The target is a lipocalin/cytosolic fatty-acid binding domain-containing protein from Mesangiospermae.

Target sequence: MTTQKKEKEVVKDLDLERYMGRWYEIASFPSIFQPKNGVDTRATYTLNPDGTVDVLNETWNSGKRAFIQGSAYKTDPKSDEAKFKVKFYVPPFLPIIPVTGDYWVLYIDPKYQHAVIGQASRSYLWILSRTAHVEEETYKQLLEKAVEEGYDVSKLQKTPQSDTPPESNAAPDDTKDQMLK

Starting minibinder sequence: EDIDDLTLEELFQKLEELAEMFKKSGNEEVEELVEEFMIVVFSLYKNGAGDEDIKQVFIIFIYILKEIYKKQ

All structures and binding outcomes described here come from computation, and none has been measured.

The first mutant, A19R/E32N, leaves predicted binding about the same as that of the starting design, which remains the reference. Binder position 19, in helix 1, has no lasting contact with the target as either alanine or arginine. In helix 2, E32 forms a salt bridge with target K64, which the shorter, neutral asparagine gives up. This charge pair appears to contribute little.

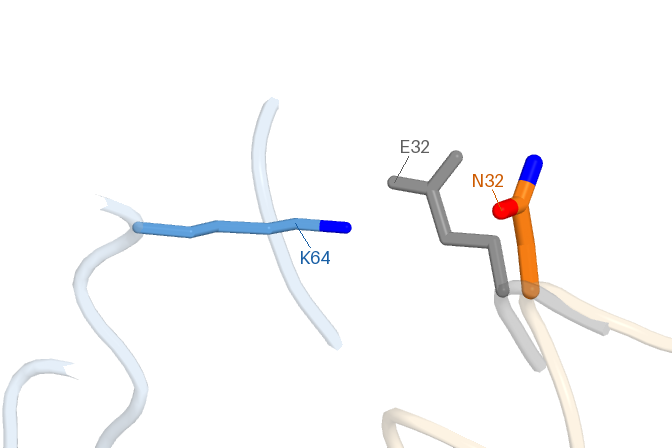
E32N beside target K64, with the old side chain in gray, the new one in orange and target residues in blue. In every panel, a dashed line is a polar contact in that particular model; only those that persist from model to model count as bonds in the text.

I64E, in helix 3, also makes little difference to the calculation and is not kept. The isoleucine rests against target F93, whereas the glutamate only grazes it. Elsewhere, binder L33 loses its own contact with F93 and binder F42 gains one with target S31. Tolerance of a charge here suggests that hydrophobic contact from position 64 is dispensable.

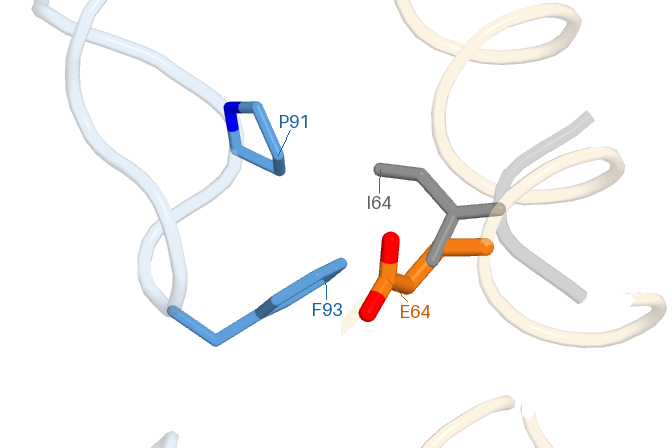
I64E with target P91 and F93.

With L33E/E36K/I39F, all in helix 2, predicted affinity is higher, and this mutant becomes the reference. Binder position 33 loses its contact with target F93, and position 36 has no regular partner before or after. I39 lies against target P35, T59 and A66; phenylalanine keeps these and extends to N57, E58 and F67. A broad ring covering more of the strand surface is a plausible source of the gain, although the substitutions are not tested separately.

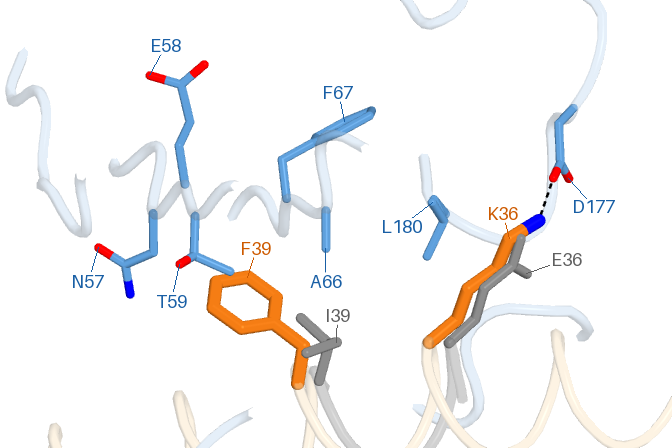
I39F and E36K, shown with target N57, E58, T59, A66, F67, D177 and L180.

E32R/G48H/D53Y is strongly disfavored by the calculation and is discarded. The mutant cannot be placed reliably on the target, so only the old contacts are informative. In the reference, binder E32 pairs with target K64, D53 in helix 3 touches target V99, and the loop residue G48 skims target G101, D102 and Q119. Arginine might repel K64, and either new ring might crowd the interface, but these possibilities cannot be told apart.

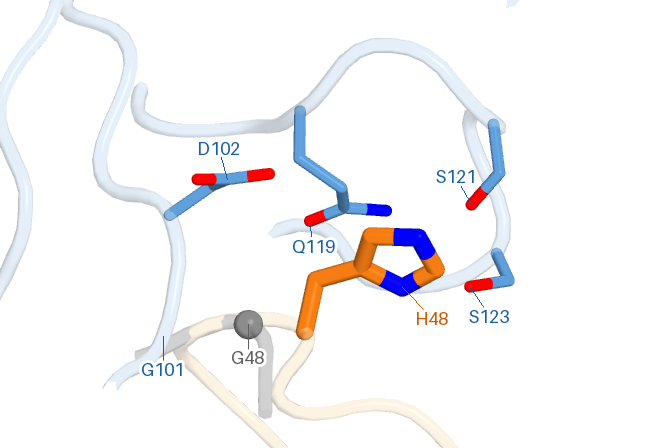
G48H near target G101, D102, Q119, S121 and S123.

Computed binding goes down for V41Q/G48S, which also lacks a dependable bound arrangement and is set aside. Binder V41, in helix 2, normally offers a nonpolar surface to target F33, a role for which glutamine is less suited. Serine adds only a small side chain at position 48, but this loop may need the compactness or backbone freedom of glycine. Either substitution could be responsible.

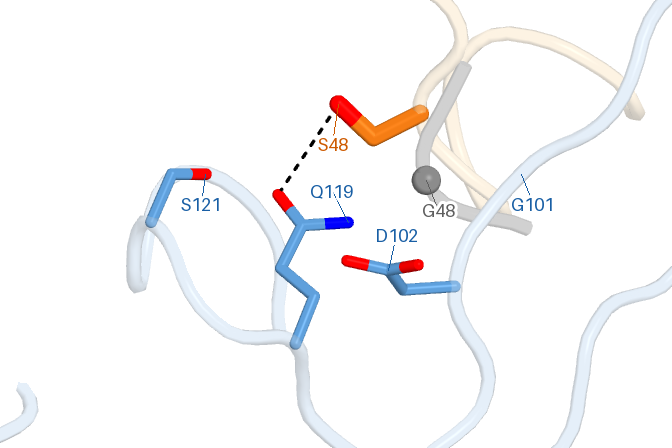
G48S with target G101, D102, Q119 and S121.

K36A/F39Q/K46A is expected to hurt binding, and the reference stands. How this mutant would sit on the target is uncertain. Binder K36 has no persistent contact to lose, but F39Q removes the ring spanning the strand surface around target T59 and A66. K46A, further along helix 2, removes both a salt bridge to target E25 and the long side chain lying against target Y124 and W126. These two losses offer the likeliest explanation.

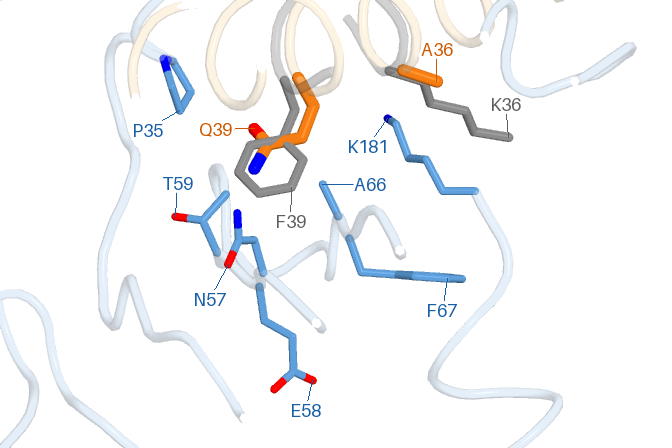
F39Q and K36A, shown with target P35, N57, E58, T59, A66, F67 and K181.

I64E, now made in the reference containing F39, again leaves predicted affinity essentially unchanged and is not adopted. This time the glutamate stays against target F93, much as the isoleucine does, perhaps through the nonpolar part of its side chain. In neither background does the position seem to require a hydrophobic residue.

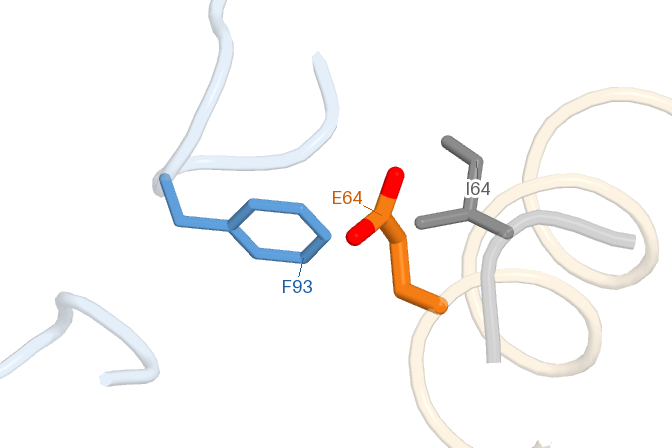
I64E next to target F93.

Predicted binding is stronger for E35F/F61Q, which becomes the new reference. Binder E35, in helix 2, has no stable contact with the target, whereas phenylalanine there meets target P35, G38, T59, W60, N61 and A66. It sits a helical turn from binder F39 and extends the same patch. In helix 3, glutamine at position 61 retains only a marginal contact with target F93. The newly covered surface probably outweighs whatever is lost there.

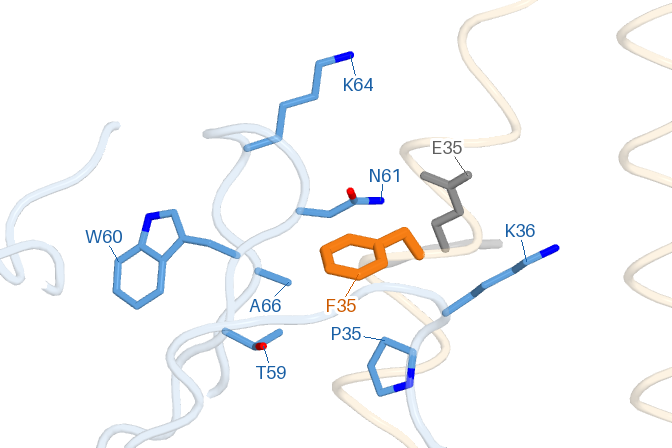
E35F among target P35, K36, T59, W60, N61, K64 and A66.

For F35Y/Q61Y, predicted affinity is lower, so F35 and Q61 stay. Although tyrosine differs from phenylalanine only by a hydroxyl, Y35 keeps no consistent hold on the target, suggesting that the site has little room for the added polar group. Y61 restores an aromatic contact with target F33's distant counterpart on another loop, F93, while target F33 itself gains binder F12 and loses binder M38. These changes do not rescue the mutant.

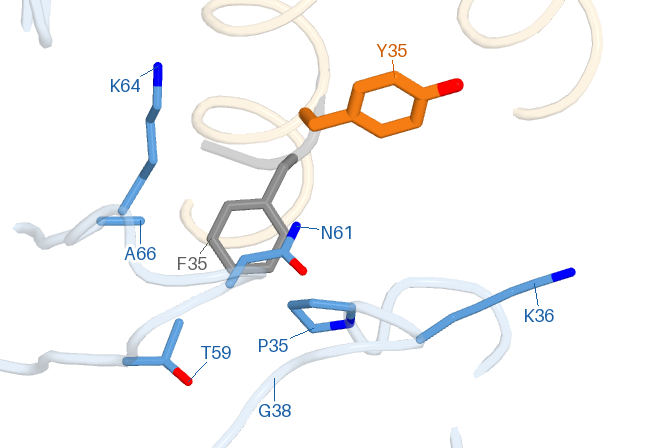
F35Y with target P35, K36, G38, T59, N61, K64 and A66.

The calculation disfavors L8Y/F35W/Y45S, and it is not carried forward. Binder position 8, in helix 1, still touches target F33. W35 keeps target P35, N61 and A66 and reaches K64, but loses G38, T59 and W60, as though the larger ring sits differently. In helix 2, S45 keeps target Y124 but gives up S31 and F33. Binder F12 gains target I32, while binder F42 loses target P35 and Y124 and binder K46 loses a hydrogen bond to target Q119. The losses are too dispersed to assign to one substitution.

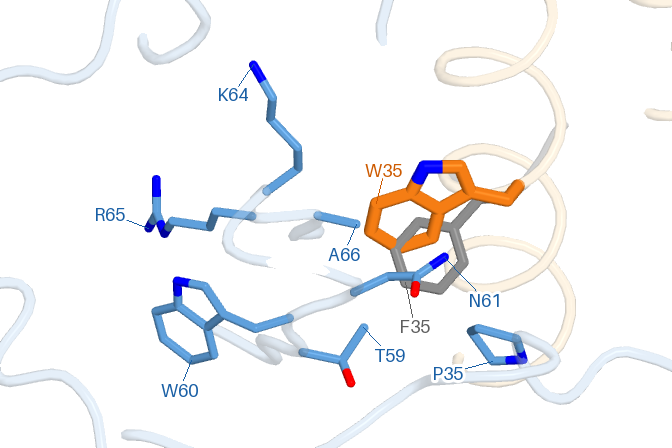
F35W with target P35, T59, W60, N61, K64, R65 and A66.

E32Q has no clear effect on computed binding, and the reference keeps its glutamate. Glutamine still lies against target K64 but cannot form the salt bridge. Because this substitution removes the charge while preserving size, it is more direct evidence that the pairing matters little.

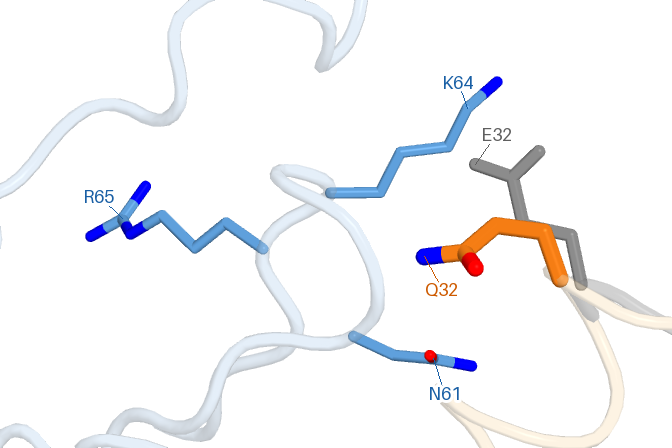
E32Q near target N61, K64 and R65.

K36M/F58Y gives weaker predicted binding and is dropped. Binder K36 touches target A66 in the current reference, and methionine adds target F67 and P92. In helix 3, position 58 contacts target F33 with either ring. The contacts do not explain the decline, and a wider footprint is evidently no guarantee of a better prediction.

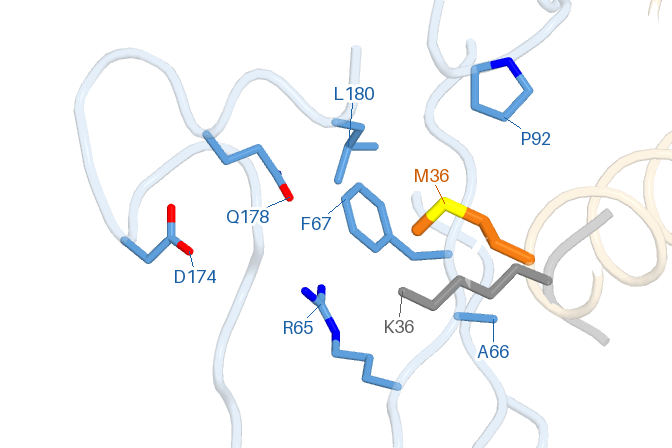
K36M with target R65, A66, F67, P92, D174, Q178 and L180.

With M38Y/G48E, computed binding goes down sharply, and the reference is retained. No trustworthy complex emerges. Binder M38, in helix 2, ordinarily lies against target F33, where a rigid tyrosine may fit less easily than a flexible methionine. Glutamate at 48 would put bulk and negative charge close to target T100, G101, D102 and Q119. Histidine, serine and glutamate at 48 all accompany the loss of a reliable placement, which implicates that position, though each comes with other substitutions.

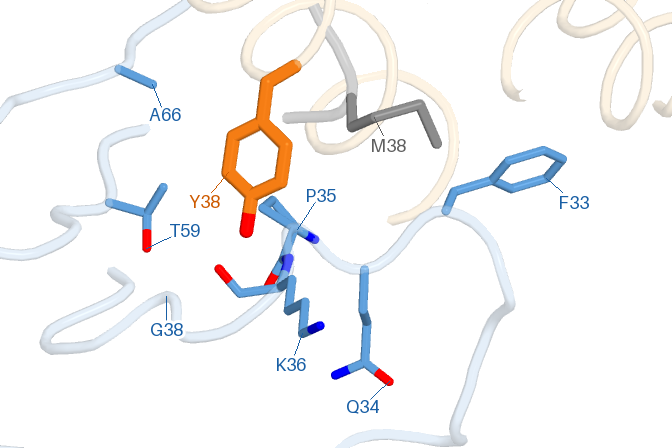
M38Y, overlaid on the earlier design's pose, with target F33, Q34, P35, K36, G38, T59 and A66.

F35L/L65I lowers predicted affinity and is not kept. Binder position 65, in helix 3, stays clear of the target with either side chain. L35 merely brushes target N61, losing the rest of the patch that phenylalanine covers. Taken with the tyrosine and tryptophan mutants, this suggests that the site rewards the particular size and flat shape of a phenyl ring, beyond hydrophobicity alone.

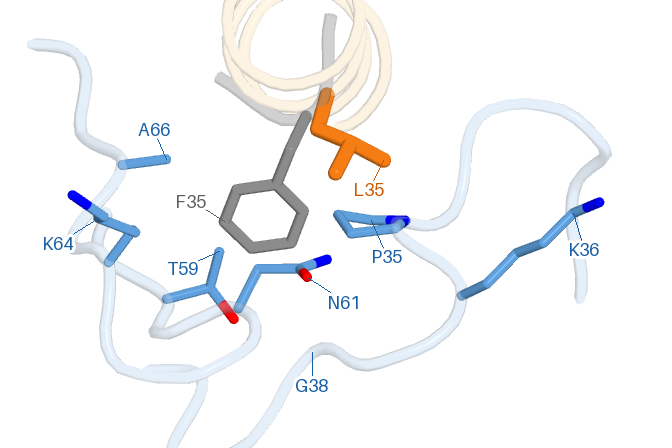
F35L with target P35, K36, G38, T59, N61, K64 and A66.

K46Y/I64V is expected to hurt, leaving the reference in place. Binder K46 forms a salt bridge with target E25, hydrogen-bonds to target Q119 through a backbone group, and lies along target Y124 and W126. Tyrosine keeps W126 and gains S28 but loses the other interactions. Binder F35 also loses target G38, and binder F42 loses target S31 and Y124. Since V64 still touches target F93 and that position tolerates even glutamate, removal of the lysine is the more probable cause.

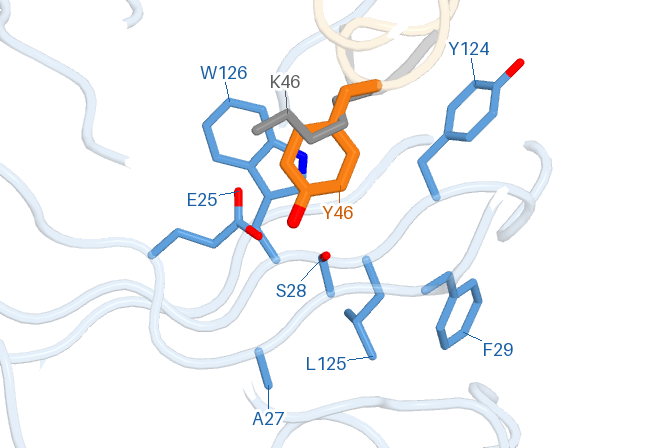
K46Y with target E25, A27, S28, F29, Y124, L125 and W126.

N47I makes predicted binding much stronger and is taken into the reference. At the end of helix 2, the asparagine sits against target V86 and F88 and forms a backbone-to-backbone hydrogen bond with target D102. Isoleucine preserves all of this and adds target G101. Binder S43 also gains target F88, and binder Q56 gains target I97. The gain belongs to this single substitution, probably because a branched hydrocarbon suits these nonpolar neighbors better than an amide does, while the backbone bond survives.

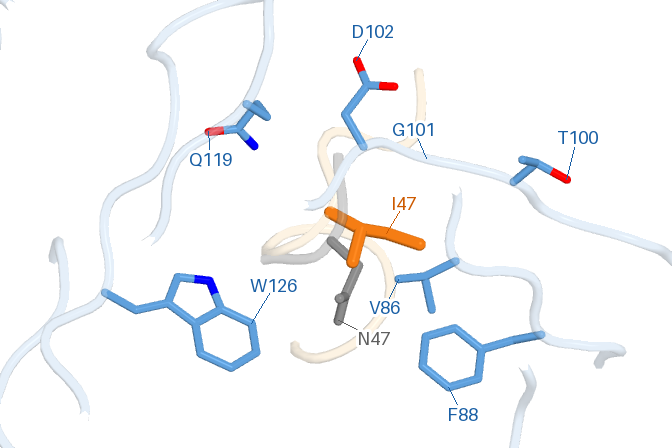
N47I among target V86, F88, T100, G101, D102, Q119 and W126.

L8P/S43Q is favored by the calculation and becomes the reference. In helix 2, S43 touches target F88; the longer glutamine keeps that contact, adds target I68, and both lies against and hydrogen-bonds to target N57. Proline at binder position 8 has only a faint contact with target F33, but elsewhere in helix 1, E9 gains target I32 and E16 forms a salt bridge with target K36. Both the reach of glutamine and a small adjustment of helix 1 could contribute.

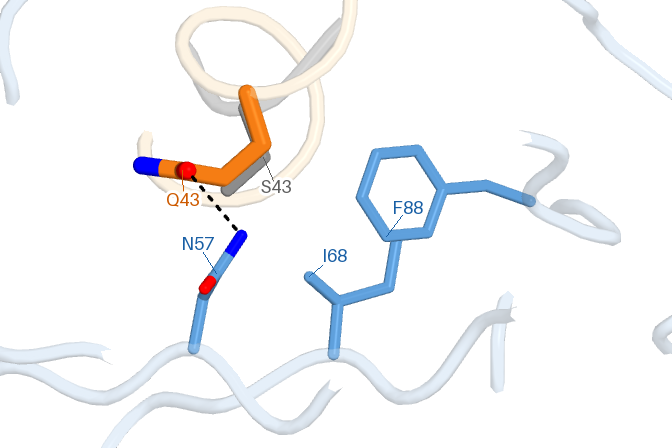
S43Q with target N57, I68 and F88.

For E9Q/Q43R/F58W, predicted affinity is far lower, and the reference is unchanged. R43 keeps target N57 and I68 and gains a salt bridge with target E25, but loses target F88. Q9 adds target F33 to its contact with I32, and W58 remains against F33. Binder P8 and F12 also gain target F33, and binder V40 gains target V90. However, binder F12 loses target I32, binder E16 loses its salt bridge, and binder I47 loses target V86. A bulky charge at 43 may disturb the nonpolar site around I47, though the other substitutions could share responsibility.

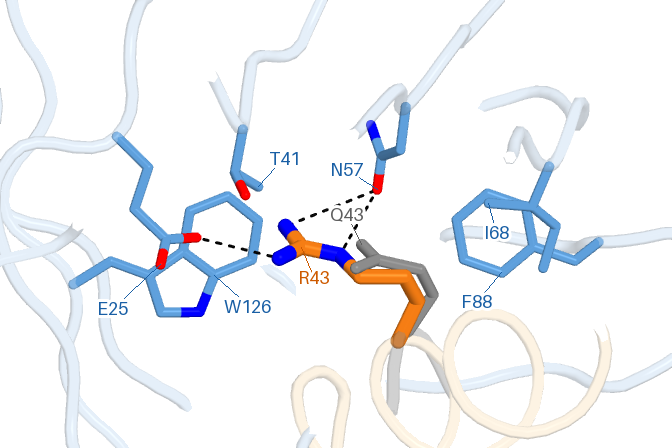
Q43R with target E25, T41, N57, I68, F88 and W126.

The best design overall is therefore L8P/L33E/E35F/E36K/I39F/S43Q/N47I/F61Q. Its predicted binding is much stronger than that of the starting design, and its interface is modelled with confidence.

Final sequence: EDIDDLTPEELFQKLEELAEMFKKSGNEEVEEEVFKFMFVVFQLYKIGAGDEDIKQVFIIQIYILKEIYKKQ

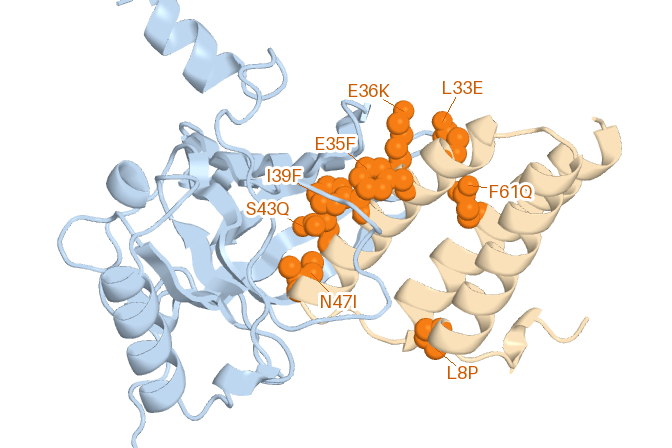
The whole final complex, with the target in pale blue, the binder in pale orange and side chains that differ from the start as orange spheres.

Against this target, the predictions favor an interface carried mainly by binder helix 2. They favor phenylalanines at 35 and 39 over the surface around target P35, T59 and A66, and a branched nonpolar residue at 47 against target V86 and F88, with its backbone bonded to target D102. Position 43 appears to suit a neutral glutamine that reaches target N57, and position 46 a lysine that pairs with target E25 while lying along Y124 and W126. Binder M38, V41, F42, Y45 and F58 surround target F33, and V40, L44 and V57 meet the nonpolar surface of target I68, F88, V90 and V99, although their individual contributions are untested. The salt bridge from binder position 32 and the contacts with target F93 seem to matter less.

The predictions argue against replacing G48, putting tyrosine, tryptophan or leucine at 35, removing the ring at 39 or the lysine at 46, and placing arginine at 43, with the caveat that each of these comes alongside other substitutions. Overall, they favor side chains matched to the local shape and polarity of the target over extra bulk or additional charge pairs.